A protein surface crowded with charge poses a chemical problem: its polar groups are already well served by water, and a binder must repay every one it buries. The site considered here, on a fungal hypervirulence-associated TUDOR domain protein, mixed aspartates and glutamates with arginines and a few exposed hydrophobic side chains. The binder was a nanobody. All structures and binding effects below came from computation, not from experiment.

Target sequence: MSSFTDKHGQEIDMGDTVSAKARGGKHAGEVIDLVSTKGEAEERGVKIPPKVILRDQHGHEKAHNPGTLIHGDDPRKEE

Starting nanobody: QVQLVESGGGLVQAGASLRLSCAASGSSDVVGYLFDGWYRQAPGKQRELVAAINDGNGATNYADSVKGRFTISRDRAKNMVYLQMNSLKPEDTAVYYCNFLYRYSRRGKSSWGQGTQVTVSS

Co-folded model of the target and the binder:
């Protein structure tokens, strides 16, 4: 069974605020879904579970691998 | 699934106030709510988060452009979320959307309203 833990080993649950750097820059967002099975992945249109679905500040949903995420207080700053 | 309806938009003068409401229905299988938010989209611009409130701890988050002027609040017993908008500026003109994030079964889901227009004239 897959588990949902971030880069630092913290458990990820729906509603958490997390950030990621791997997809076109820094993104912070809310966890809106946790995808653990192939059936759930097919429903969501994502490939290989486990995936964490984030909603960004624009309301866009993007899938991330759990281990690429960091919990917390990422105050997004424009560069 | 949860269905959302926004209301309270309209045409007002700069400096005026408006209160937006978001009513939720269709919640038979909701296990719990997680996050509520207001977004807005002006013509030709990307949708942006305006205000959000964490359902668990009540923490709020606001876009820099509205801090000090807008206040998000909720009444969970009535399944309502509100946006109090004070000191409105022409730059606040947009369609405002509410969004609820909720737990459904063992998964998460979000719902969007249809939007309500806010127009601020000088």
């Amino acid at each position: 069974m897959s588990s949902f833990t971030d880069k630092h080993g913290q458990e990820i649950d729906m509603g958490d605020t997390v950030s990621a750097k791997a997809r076109g820059g820094k993104h912070a967002g809310e966890v809106i879904d946790l995808v653990s099975t192939k059936g759930e992945a097919e429903e969501r249109g994502v490939k290989i579970p486990p995936k964490v679905i984030l909603r960004d500040q624009h309301g866009h949903e993007k899938a991330h691998n759990p281990g690429t995420l960091i919990h917390g207080d990422d105050p997004r700053k424009e560069e | 699934q949860v269905q959302l309806v926004e209301s309270g938009g309209g045409l007002v003068q700069a400096g005026a106030s408006l209160r937006l409401s978001c009513a939720a229905s269709g919640s038979s299988d909701v296990v719990g709510y997680l996050f509520d938010g207001w977004y807005r989209q002006a013509p030709g611009k990307q949708r942006e988060l305006v205000a959000a409130i964490n359902d668990g701890n009540g923490a709020t988050n606001y876009a820099d452009s509205v801090k000090g002027r807008f206040t998000i609040s909720r009444d969970r017993a009535k399944n309502m979320v509100y946006l109090q908008m004070n000191s409105l500026k022409p730059e606040d003109t947009a369609v405002y959307y509410c969004n609820f994030l909720y737990r459904y079964s063992r998964r998460g889901k979000s719902s969007w309203g249809q939007g309500t227009q806010v127009t601020v004239s000088s």

Numbering runs sequentially along each chain, without an antibody scheme. Every substitution was made in the binder, and each variant was built on and compared with the best design so far, called the reference.

## Position 101

Predicted affinity after L to V at position 101 stood above that of the starting design. Both side chains in this CDR3 position packed against target I32, so the contacts did not explain the gain, though the shorter valine may have fitted more easily. This variant became the reference.

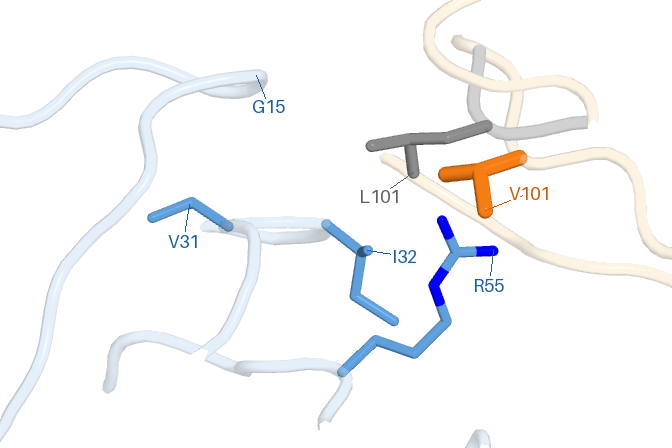
L to V at position 101 near target I32 and R55, with the old side chain gray, the new one orange and target residues blue. Dashes in these pictures mark polar contacts in a single prediction; the description keeps to bonds found in a majority of the models.

## Positions 35 and 101

Under F to I at position 35 and V to Q at position 101, predicted affinity fell sharply, and no reliable pose emerged. In CDR1, F35 had lain against target G15, E30 and R55. Losing its ring or putting an amide beside the hydrophobic target I32 could each have been costly.

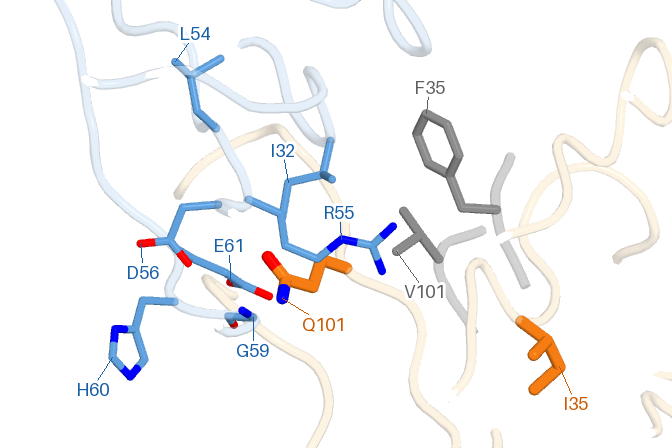
F to I at position 35 and V to Q at position 101, overlaid on the earlier pose near target I32 and R55.

## Positions 99 and 108

The mutant with N to Q at position 99 and G to P at position 108 showed greatly diminished predicted binding and could not be placed with confidence. In CDR3, N99 had hydrogen-bonded to target R55, and the G108 backbone to target D33. Proline lacks a backbone NH and restricts loop shape, though this pair alone could not assign blame.

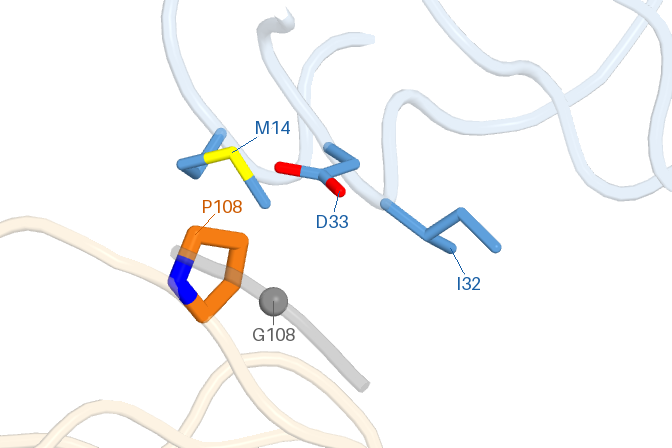
G to P at position 108, with target M14, I32 and D33.

## Positions 103 and 107

Modelled affinity after R to S at position 103 and R to G at position 107 stood far below the reference, with no dependable pose. R103 had packed on target M14, while R107 formed salt bridges with target D33, E40 and E43. Removing two CDR3 cations probably left this acidic region poorly matched.

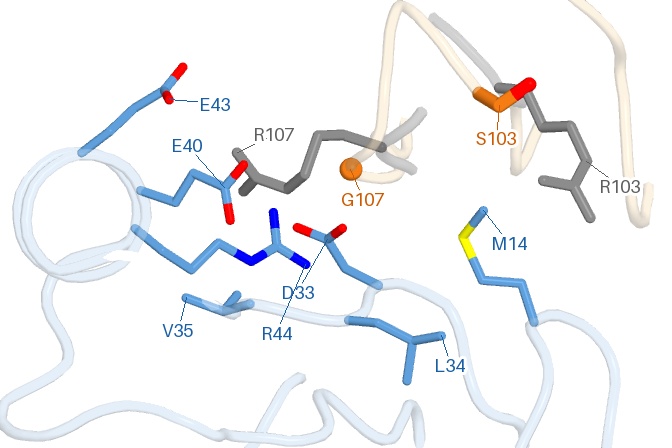
R to S at position 103 and R to G at position 107, overlaid on the earlier pose near target M14, D33, E40 and E43.

## Position 104

Under Y to W at position 104, expected affinity dropped steeply and the pose became uncertain. Y104 had made no steady target contact, so no lost interaction explained this. The larger ring may have disturbed CDR3.

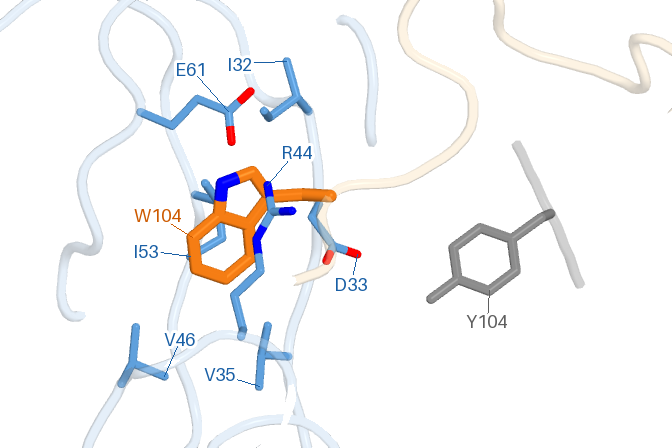
Y to W at position 104, overlaid on the earlier pose near target I32, D33 and V35.

## Positions 54 and 108

With N to D at position 54 and G to A at position 108, predicted binding was much diminished, and no convincing complex formed. N54, in CDR2, had only grazed target G15. Aspartate added negative charge near an acidic surface, while alanine may have strained the backbone that bonded to target D33.

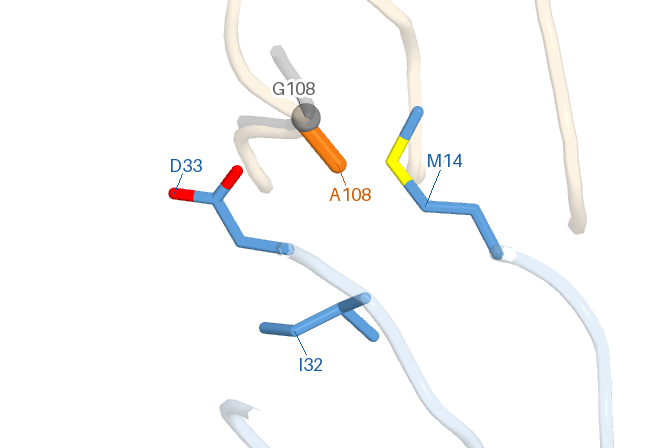
G to A at position 108, overlaid on the earlier pose near target I32 and D33.

## Position 99

Predicted affinity after N to Q at position 99 alone stood about level with the reference, which was retained. The longer amide still hydrogen-bonded to target R55. This tolerance pointed to proline at 108 as the likely problem in the earlier pair.

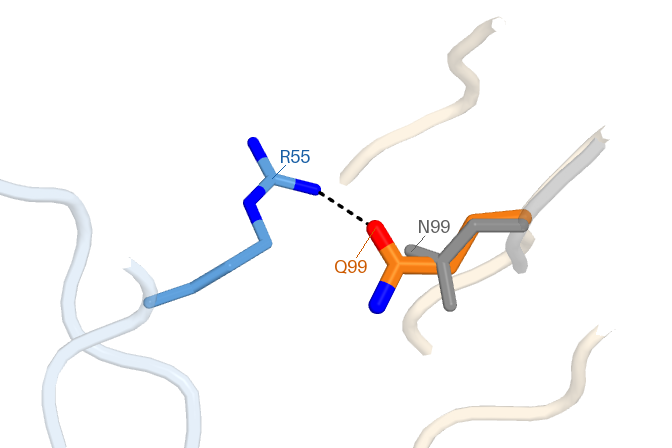
N to Q at position 99, with target R55.

## Positions 99 and 110

Under N to L at position 99 and S to V at position 110, computed affinity went far down, leaving no trustworthy pose. The original CDR3 side chains had hydrogen-bonded to target R55 and E61, respectively. Hydrocarbon replacements could offer neither charged group a partner.

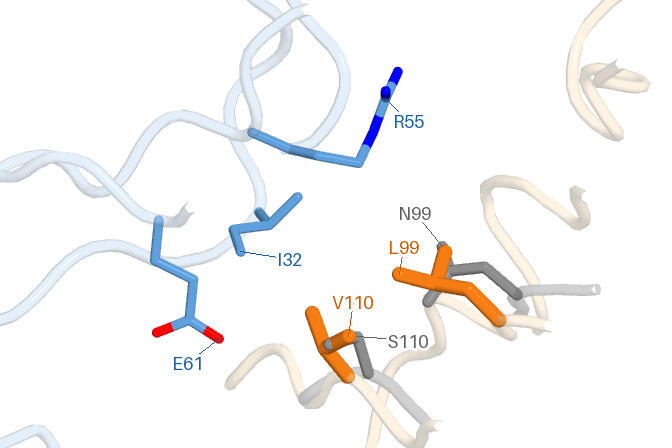
N to L at position 99 and S to V at position 110, with target R55 and E61.

## Positions 35, 101, 108 and 110

This mutant combined F to K at position 35, V to S at position 101, G to V at position 108 and S to D at position 110; its predicted binding was severely diminished and its placement unresolved. The old residues had contacted target R55, I32, D33 and E61, among others. With so much changed, no single cause could be identified.

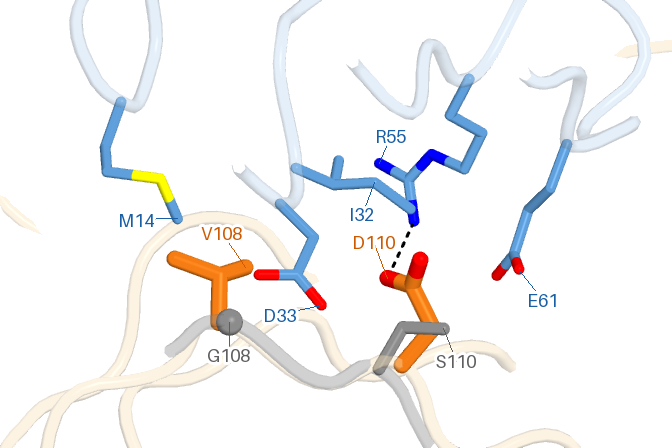
G to V at position 108 and S to D at position 110, with target D33, R55 and E61.

## Positions 32, 56, 59 and 110

After G to E at position 32, G to R at position 56, A to S at position 59 and S to E at position 110, predicted affinity stood above the reference. R56 gave CDR2 a new hydrogen bond to the backbone of target M14. E110 exchanged the hydrogen bond to target E61 for a salt bridge with target R55, although it lay close to the like charge of E61.

Binder E32 and S59 made no steady contact. In the framework, L49 gained packing on target H58 and G59, while Y39 and Q46 lost contact with H58. The new polar bonds plausibly helped, but none was tested alone. All four substitutions were carried forward.

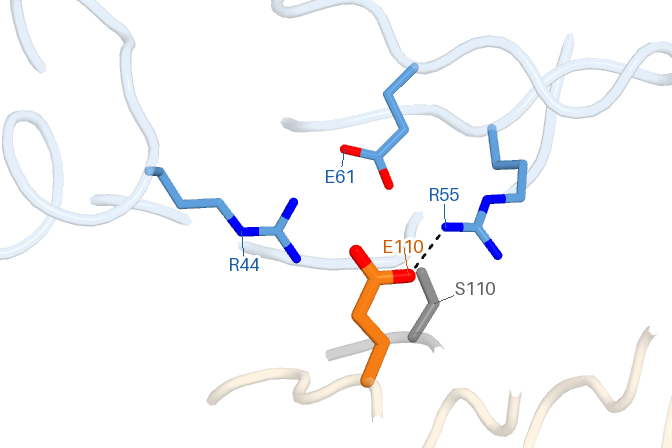
S to E at position 110, with target R44, R55 and E61.

## Positions 103, 106, 107 and 108

Under R to N at position 103, R to G at position 106, R to Y at position 107 and G to D at position 108, modelled affinity plunged and no pose was credible. R103 had paired with target D13, R107 with target D33 and E40, and R106 had touched target M1. Removing three cations and adding an anion probably spoiled the charge match.

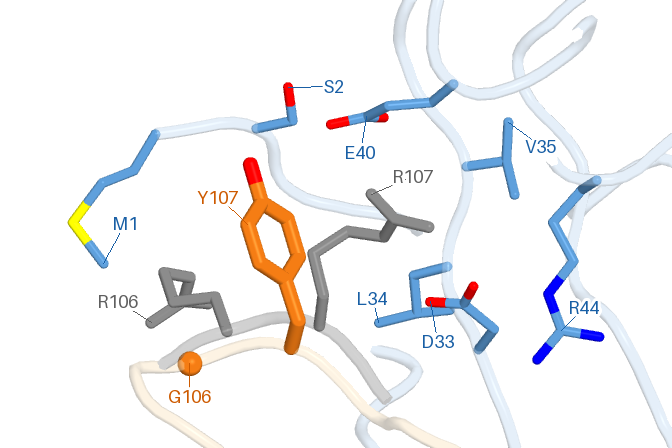
R to G at position 106 and R to Y at position 107, overlaid on the earlier pose near target M1, D33 and E40.

## Positions 35 and 54

The mutant with F to W at position 35 and N to I at position 54 showed enhanced predicted binding. F35 had packed on target G15, E30 and I32, whereas W35 lay against target R55, a reasonable partner for an aromatic ring. Position 54, previously without steady contact, now packed on target E30. Binder R107 also regained its salt bridge to target E43 while losing a backbone hydrogen bond to target L34. The pair entered the reference together.

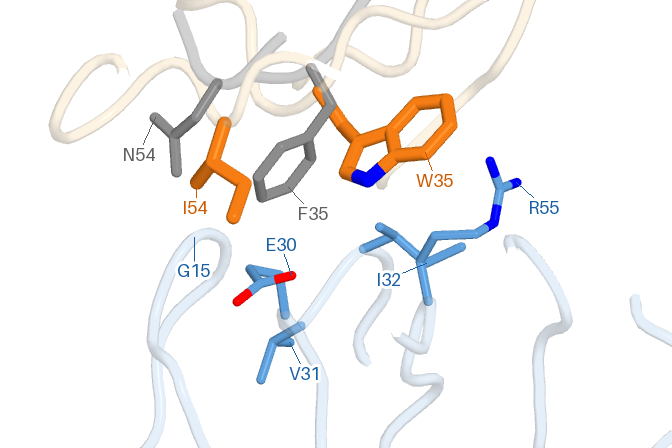
F to W at position 35 and N to I at position 54, with target E30, I32 and R55.

## Position 54

Expected affinity after I to Y at position 54 stood far below the reference. Tyrosine still packed on target E30, so the contacts gave no explanation; its bulk may have fitted poorly.

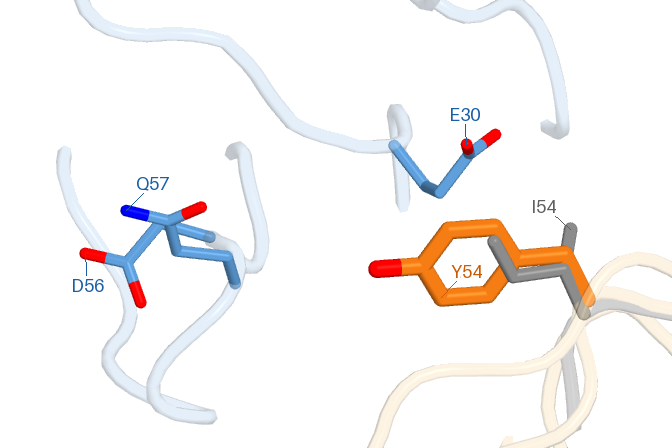
I to Y at position 54, with target E30, D56 and Q57.

## Positions 56 and 107

Under R to Q at both positions 56 and 107, predicted affinity fell heavily, without a settled pose. R56 by now formed a salt bridge with target D16, and R107 with target D33, E40 and E43. Glutamine is polar but neutral, which suggested that charge or reach mattered at one or both positions.

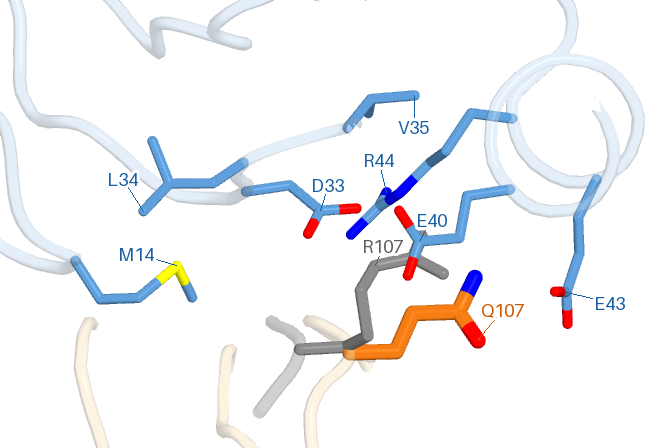
R to Q at position 107, with target D33, E40, E43 and R44.

## Positions 54 and 101

With I to L at position 54 and V to I at position 101, computed binding was diminished. L54 still packed on target E30, and I101 touched target R55 as well as I32. The added contact brought no net benefit, perhaps because these positions were sensitive to shape.

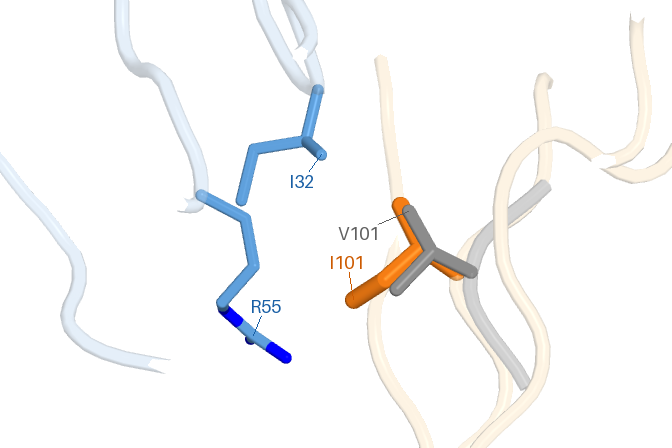
V to I at position 101, with target I32 and R55.

## Position 106

Predicted affinity after R to P at position 106 stood far below the reference. R106 had formed a salt bridge with target E40, whereas proline only brushed target M14. New packing of binder W35 on target G59 did not compensate. Lost charge and a stiffened loop were both plausible causes.

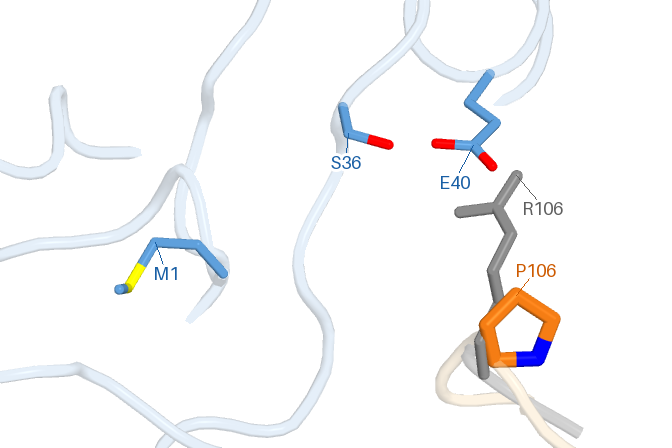
R to P at position 106, with target M1, S36 and E40.

## Positions 35 and 110

Under W to Q at position 35 and E to Q at position 110, predicted affinity went up. Q35 replaced packing on target R55 with a hydrogen bond. Q110 gave up the salt bridge but hydrogen-bonded to both target R55 and E61. An amide can accept from one and donate to the other, which probably relieved the repulsion from E61. A few peripheral contacts were lost, and both substitutions were kept without being tested separately.

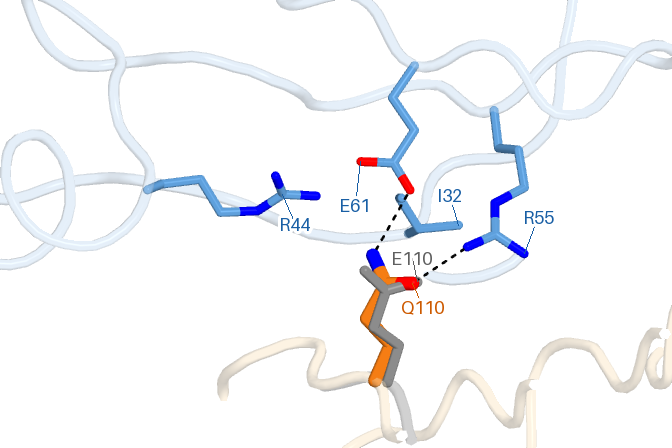
E to Q at position 110, with target R55 and E61.

## The resulting design

That variant was the best overall, with predicted binding far better than the start, although its modelled interface was only moderately confident.

Final nanobody: QVQLVESGGGLVQAGASLRLSCAASGSSDVVEYLQDGWYRQAPGKQRELVAAIIDRNGSTNYADSVKGRFTISRDRAKNMVYLQMNSLKPEDTAVYYCNFVYRYSRRGKQSWGQGTQVTVSS

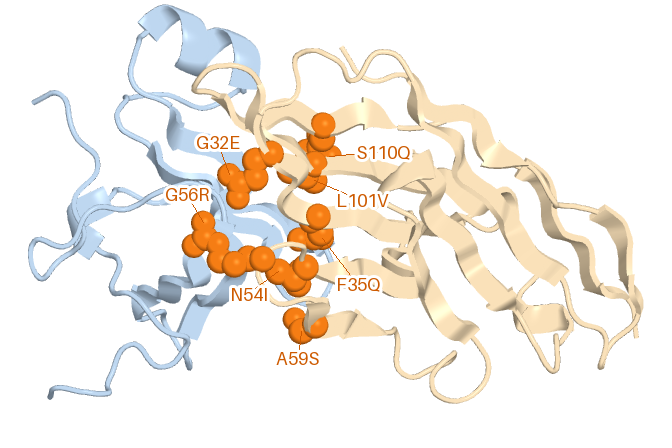
The final complex, with the target pale blue, the binder pale orange and side chains that differ from the start as orange spheres.

The predictions favored positive charge facing the target's acids: binder R107 against D33, E40 and E43, R106 against E40, R103 against D13 and R56 against D16. Around target R55 they favored neutral hydrogen-bonding side chains, namely binder Q35, Y39, N or Q at 99, and Q110, which also reached target E61. Compact branched residues suited the packing sites, with V101 on target I32 and I54 on target E30.

The predictions argued against larger rings at 54 and 104 and proline at 106. They also disfavored removing the interface arginines, making 99 and 110 hydrophobic, and replacing G108, whose backbone bonded to target D33, although that evidence came mostly from combined substitutions.